Scientist: The starting design is an 89-residue minibinder with this sequence: NDYQYEFRRLFREYLSPEQREEFRRFAREEFRRQYRQFQREFKSGTYEPFRPSGPGSRSAREFQRALRVFAELFAEQMLRVLQAVIAAQ

Its target, a Rieske domain-containing protein from a Porphyromonadaceae bacterium, reads: MGVLPSCDNVNDERIPYAPVYITFATEAEWRLYGTPAASDVRRFIKSEKLPARFPYTAMSETGFGGVMLVCDAMGENRAFDLACPVEVSQQVRIYVPEGEINARCPVCGSTYDIMSGYGHPLSGPAQKDGYWLKTYHVSYTGRPLEYIVVTR

Backbone model:
């Protein structure tokens, strides 16, 4: 007999499972390709070879639509799938418009809090239906900015 | 970025999971309040921590630079609050 989860206000199950494995082995890689400062945002899409010249390996995986890596306003690094949870398509990817701080879907127009929240919807169809960004785990195994791993 | 490392260390080591979630809720609300104030001050040219490149310049590029200053100051504030919360325990 299984236990069914009951969650009134969170819905992040729409994004299909896909593996995530992105590594930054040195501080130099992190500063070049990661998010070392508060408010930094980077998008990782292995199939598109983004960011340019990022040293993907055969083991690298960037999730369903890709991974958005964020250094939030508290200086914590967070990762989200790039796929809009309303559209649920690998090619419909959130982005942060120039001069803005929230992520936005280019198709449905939903916005998401990536700087102070856990990807919760702020406006649009996602807010109406309670669809959150899919979150991934960010960890490190050494001195700050020395070895960082993004995983499911 | 020494305060980012120190924040993560203290946050993980000195707060329970419940306390961490409570701190995150506080920080989110404080961020939204301060961000609204930041936007207003930037729009009116009165955001003191930022020096615009010229009189009345409020371009998207200037906003991005000011936003980075704001975010860095906010992160430092949150480290100070965390330190105070830990010291009060």
């Amino acid at each position: 007999m299984g236990v069914l989860p009951s969650c009134d206000n969170v819905n992040d199950e729409r994004i299909p499972y896909a593996p995530v494995y992105i590594t930054f082995a040195t501080e130099a890689e992190w500063r070049l390709y990661g998010t070392p400062a508060a408010s930094d945002v980077r998008r990782f899409i292995k199939s598109e070879k983004l960011p340019a010249r990022f040293p993907y390996t055969a083991m690298s995986e960037t999730g369903f639509g890709g991974v958005m890596l964020v250094c939030d306003a508290m200086g914590e690094n967070r990762a989200f799938d790039l796929a809009c949870p309303v559209e649920v398509s690998q090619q419909v990817r959130i982005y942060v418009p120039e001069g803005e701080i929230n992520a936005r879907c280019p198709v449905c127009g939903s916005t998401y809090d990536i700087m102070s929240g856990y990807g919760h919807p702020l406006s649009g169809p996602a807010q109406k239906d309670g669809y959150w960004l899919k979150t991934y785990h960010v960890s490190y195994t050494g001195r700050p900015l020395e070895y960082i791993v993004v995983t499911r | 970025n020494d305060y980012q490392y120190e924040f993560r260390r203290l946050f993980r080591e000195y707060l329970s999971p419940e306390q961490r979630e409570e701190f995150r809720r506080f920080a989110r609300e404080e961020f939204r309040r301060q961000y609204r104030q930041f936007q207003r001050e930037f729009k009116s040219g009165t955001y003191e921590p930022f020096r615009p490149s010229g009189p009345g310049s409020r371009s998207a590029r200037e906003f991005q630079r000011a936003l980075r200053v704001f975010a860095e100051l906010f992160a430092e504030q949150m480290l100070r609050v965390l330190q105070a919360v830990i010291a009060a325990q």

How does the binder sit?

Colleague: It has three helices but no reliable placement on the target, so its contacts are unknown. All structures and binding outcomes here are computed from models rather than measured.

Scientist: The first step changes the binder's R to H at position 8, F to N at position 11 and R to T at position 24. What happens?

Colleague: The variant underperforms in silico and remains unplaced. No contacts explain why, and the start stays as the working design.

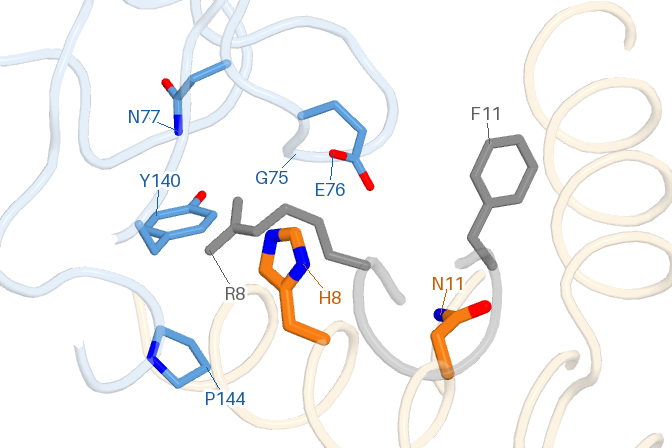
The mutations at 8 and 11 near target G75, E76 and Y140, with old side chains gray, new ones orange and target residues blue. Dashes in these pictures mark polar contacts in a single prediction; some don't hold up in repeat predictions, and the text doesn't count them.

Scientist: What about N to L at position 1, in the loop at the binder's tip?

Colleague: Predicted binding is essentially unchanged. The pose stays uncertain, and the mutation is not kept.

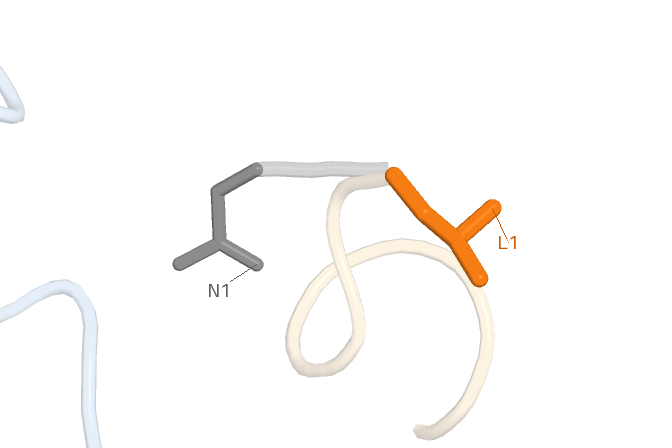
N to L at position 1, with no target residue close enough to draw.

Scientist: And Y to K at position 5, in the first helix?

Colleague: It performs about the same in silico. Trading a ring for a positive charge settles no pose, so Y5 stays.

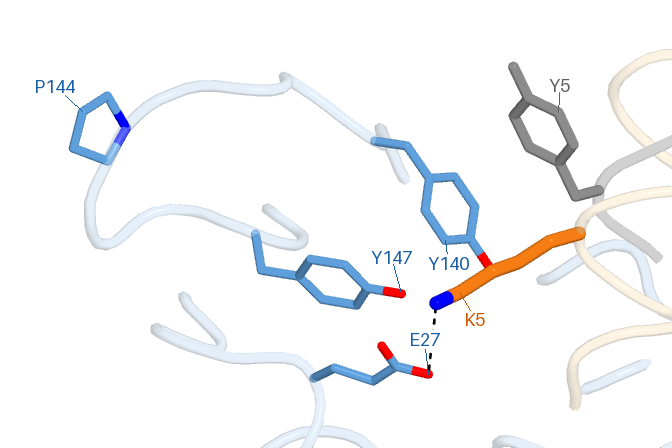
Y to K at position 5, with target E27, Y140, P144 and Y147.

Scientist: Next comes one mutation per helix: F to R at position 11, A to F at position 27 and F to Y at position 63.

Colleague: Together they are predicted to impair binding and are dropped. With the binder still unplaced, none can be singled out.

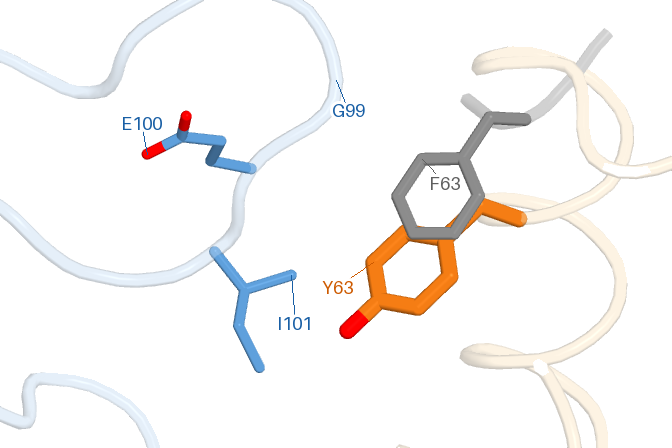
F to Y at position 63, with target G99, E100 and I101.

Scientist: How about N to S at position 1, R to N at position 8 and F to E at position 74?

Colleague: That set underperforms in silico, again without a dependable pose. A charge replacing a hydrophobic ring could disturb the helical bundle, but that is conjecture.

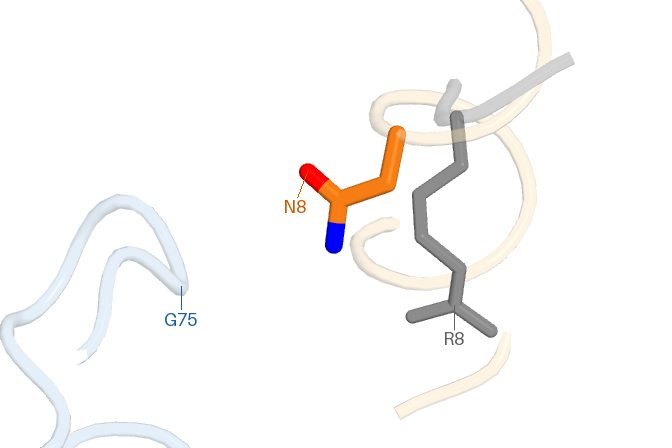
R to N at position 8, with target G75.

Scientist: Then R to Q at position 24, Q to M at position 64 and R to E at position 68?

Colleague: The combination is predicted to impair binding. It makes the binder more negative, but there is no trustworthy interface to interpret. We keep the start.

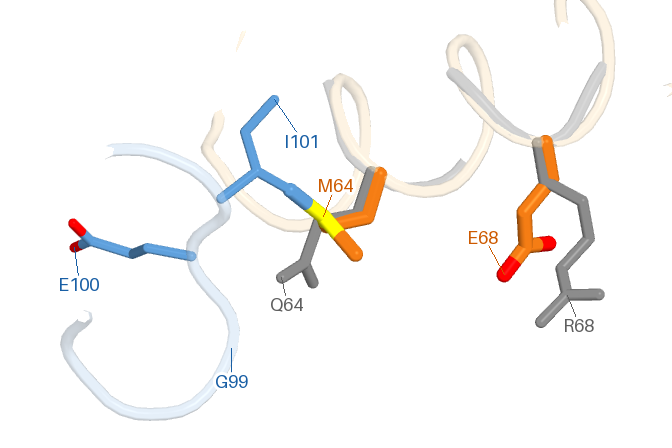
The mutations at 64 and 68, with target G99, E100 and I101.

Scientist: What does L to E at position 67, in the third helix, do alone?

Colleague: It underperforms in silico and is discarded. The pose is still unresolved, though the site may prefer a hydrophobic side chain to a charge.

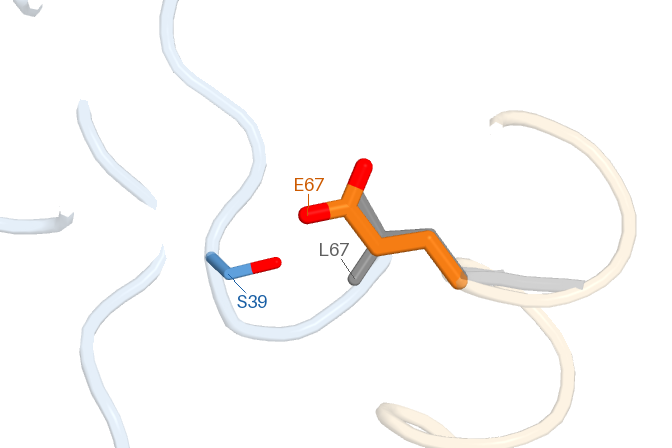
L to E at position 67, with target S39.

Scientist: Now take Q to L at position 4, R to G at position 28 and Y to G at position 35.

Colleague: This variant outperforms the start in silico by a wide margin and becomes the working design, with a credible pose. In the first helix, L4 rests against target G75. In the second, G28 grazes target S116 and G35 grazes target I101. Removing bulky side chains may let that helix approach, though this step cannot apportion the credit.

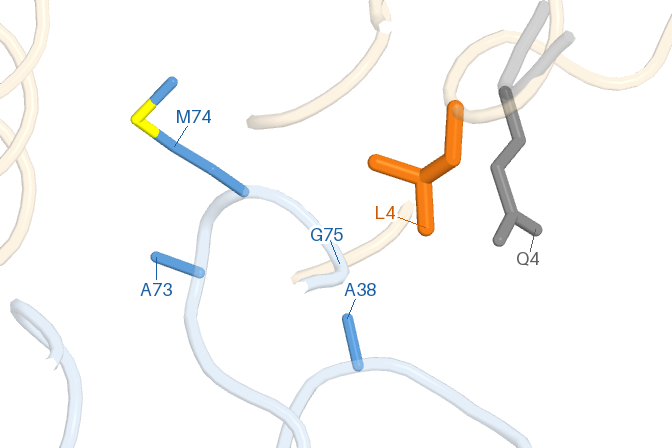
Q to L at position 4, with target A38, A73, M74 and G75.

Scientist: In the third helix, A75 has no consistent contact with the target. What about A to L at position 75?

Colleague: That is predicted to improve binding, and it is carried forward. L75 reaches target M74, probably because its longer hydrophobic side chain spans a gap that alanine leaves beside the methionine.

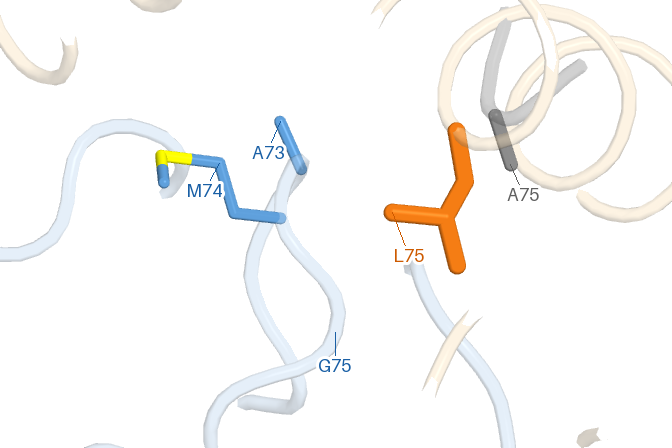
A to L at position 75, with target A73, M74 and G75.

Scientist: Next are E to P at position 21, A to R at position 27 and R to Q at position 68. What do the old residues touch?

Colleague: E21 brushes target Y118, A27 lies against target M74, and R68 contacts target A37 and forms a salt bridge with target D40. The variant underperforms badly in silico, loses its reliable pose and is rejected. Proline could distort the helix, arginine could crowd the methionine, and glutamine cannot form a salt bridge. Any of these might contribute.

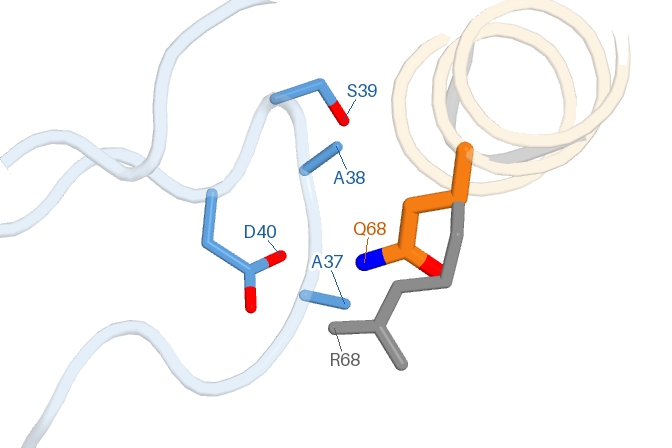
R to Q at position 68, with target A37, A38, S39 and D40.

Scientist: L4 sits against target G75. What does L to Q at position 4, restoring the original residue, do?

Colleague: It outperforms the working design in silico and is adopted. Q4 keeps that contact and adds hydrogen bonds to the backbone of target P36 and A38. An amide seems to suit this loop's exposed backbone, which leucine's side chain cannot hydrogen-bond to. The earlier gain therefore probably came from one or both glycines.

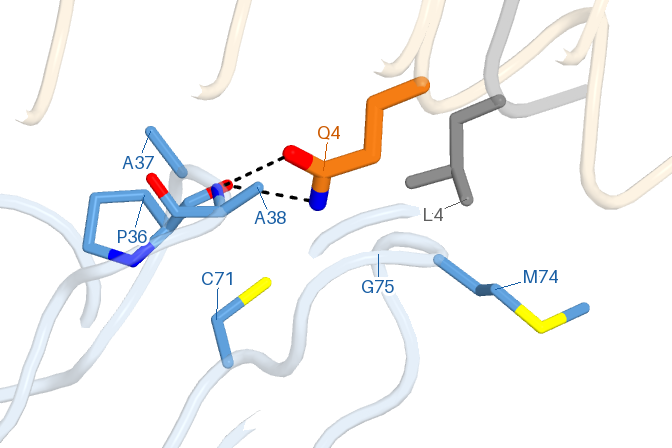
L to Q at position 4, with target P36, A37, A38 and G75.

Scientist: Consider R to Y at position 24, R to V at position 32 and G to Y at position 35.

Colleague: Beforehand, R24 leans on target M74 and hydrogen-bonds to target Y118, though it sits near the like charge of target R78. R32 skims target S116, and G35 skims target I101. The trio is predicted to impair binding severely and is dropped.

The pose shifts. Y24 touches target D72, M74, E76 and S116 and hydrogen-bonds to R78. V32 grazes target I101, while Y35 lies on it and bonds to the backbone of target G99. But Q4 swaps its backbone partners for target G75, and binder F31 leaves target S116. The new contacts apparently fail to compensate for the displacement.

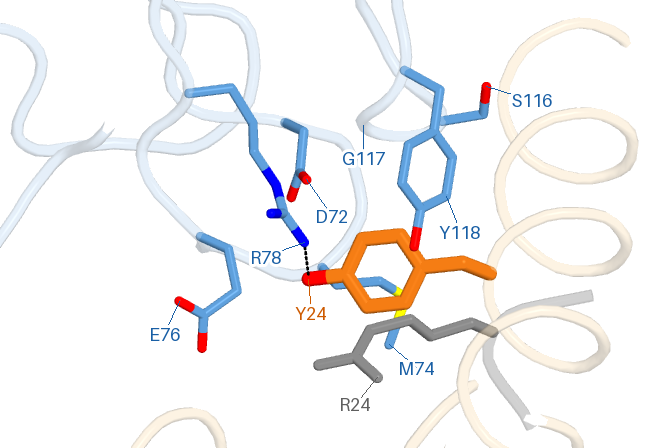
R to Y at position 24, with target D72, M74, E76, R78 and Y118.

Scientist: And G to Y at position 35 alone, where the glycine only just meets target I101?

Colleague: It underperforms heavily in silico, so G35 stays. The tyrosine again contacts target I101 and the G99 backbone, but binder Q39 loses those very interactions. Q4 also trades target A38 for G75. The ring seems to usurp Q39's place, suggesting that clearing position 35 mattered in the earlier gain.

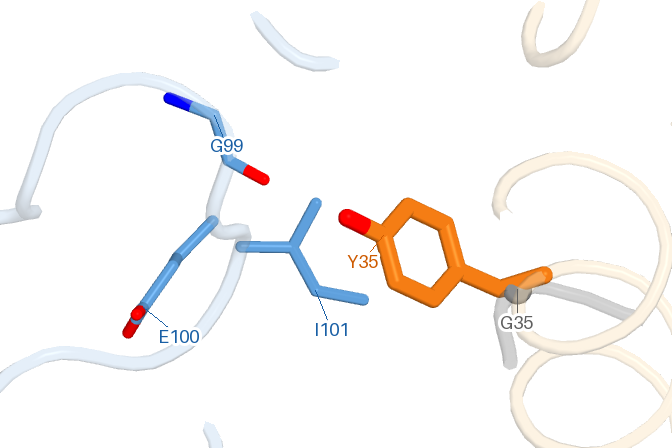
G to Y at position 35, with target G99, E100 and I101.

Scientist: Binder F11 presses against target M74. What about F to Y at position 11?

Colleague: Predicted binding hardly moves, and F11 is retained. Tyrosine makes the same contact, so the ring presumably does the work and the hydroxyl adds little.

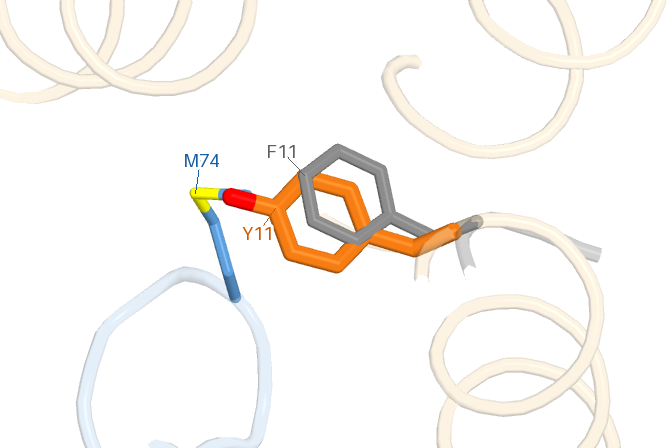
F to Y at position 11, with target M74.

Scientist: R24 has its contacts with target M74 and Y118, and target R78 nearby. How does R to L at position 24 fare?

Colleague: It is predicted to impair binding sharply and is not kept. L24 touches target M1 instead. Binder F11 loses target M74 while binder M78 gains it, and Q4 switches from target P36 and A38 to G75. Arginine's reach and hydrogen bond to Y118 may help position the binder, outweighing any repulsion from R78.

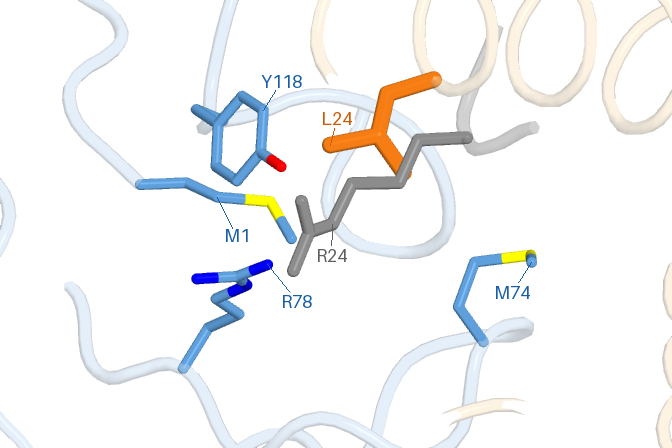
R to L at position 24, with target M1, M74, R78 and Y118.

Scientist: F31 nestles among target A73, I101, M115 and S116. What follows from F to I at position 31?

Colleague: The variant greatly underperforms in silico, so F31 remains. Isoleucine keeps A73 and M115 but misses I101 and S116. Binder Q39 also moves its backbone bond from target G99 to I101 and touches E100. This patch likely needs the breadth of a ring as well as hydrophobicity.

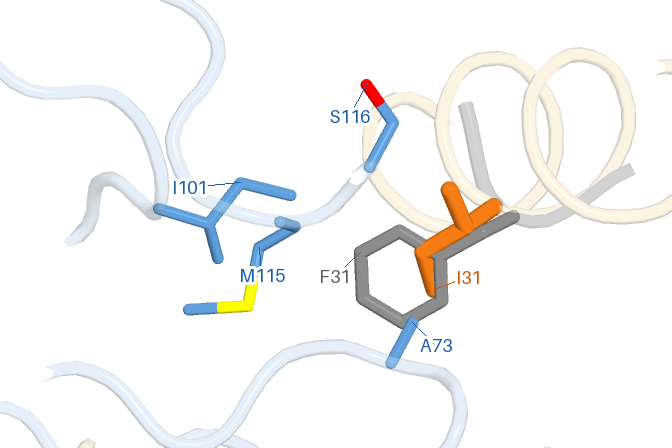
F to I at position 31, with target A73, I101, M115 and S116.

Scientist: L67 lies against target S39 and I101. And L to Q at position 67?

Colleague: A large loss of binding is predicted, and the leucine stays. Q67 keeps S39 but loses I101, and binder F31 slips off target S116. Glutamate also fared poorly here, so a polar tip seems ill suited beside the target's isoleucine.

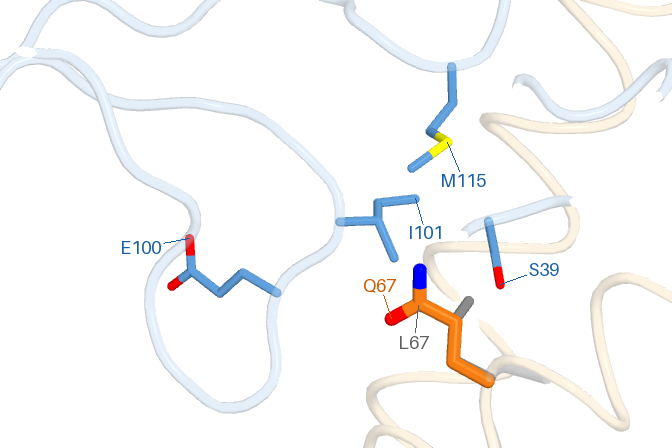
L to Q at position 67, with target S39, E100, I101 and M115.

Scientist: Which design is best overall?

Colleague: The working design carrying G28, G35 and L75, with Q4 restored. It far outperforms the start in silico and has a confidently modelled interface. Its sequence is: NDYQYEFRRLFREYLSPEQREEFRRFAGEEFRRQGRQFQREFKSGTYEPFRPSGPGSRSAREFQRALRVFAELFLEQMLRVLQAVIAAQ

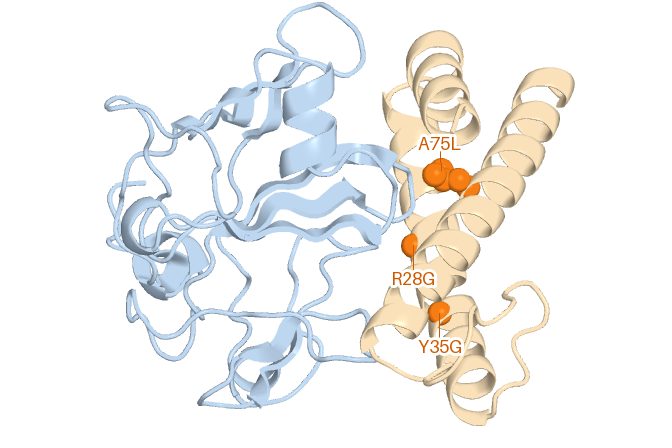
The final complex, with the target pale blue, the binder pale orange and side chains that differ from the start as orange spheres.

Scientist: So what does this target want from a binder?

Colleague: The predictions favor enclosing target M74 with binder F7, F11, F23, A27, L75 and the stem of R24, with tyrosine tolerated at 11. They also favor a broad ring at 31 and a hydrophobic leucine at 67, both reaching target I101.

Around those, the model favors polar anchors: Q4 for the target's P36 and A38 backbone, and R24 for target Y118. Binder R8 and Q39 bond to the backbone of target G75 and G99, and R68 pairs with target D40, although none of these is tested alone.

Position 35 is best left small, while the glycine at 28 is never isolated. The predictions argue against a bulky ring at 35, leucine at 24, isoleucine at 31 and polar residues at 67, and against adding contacts that displace existing ones.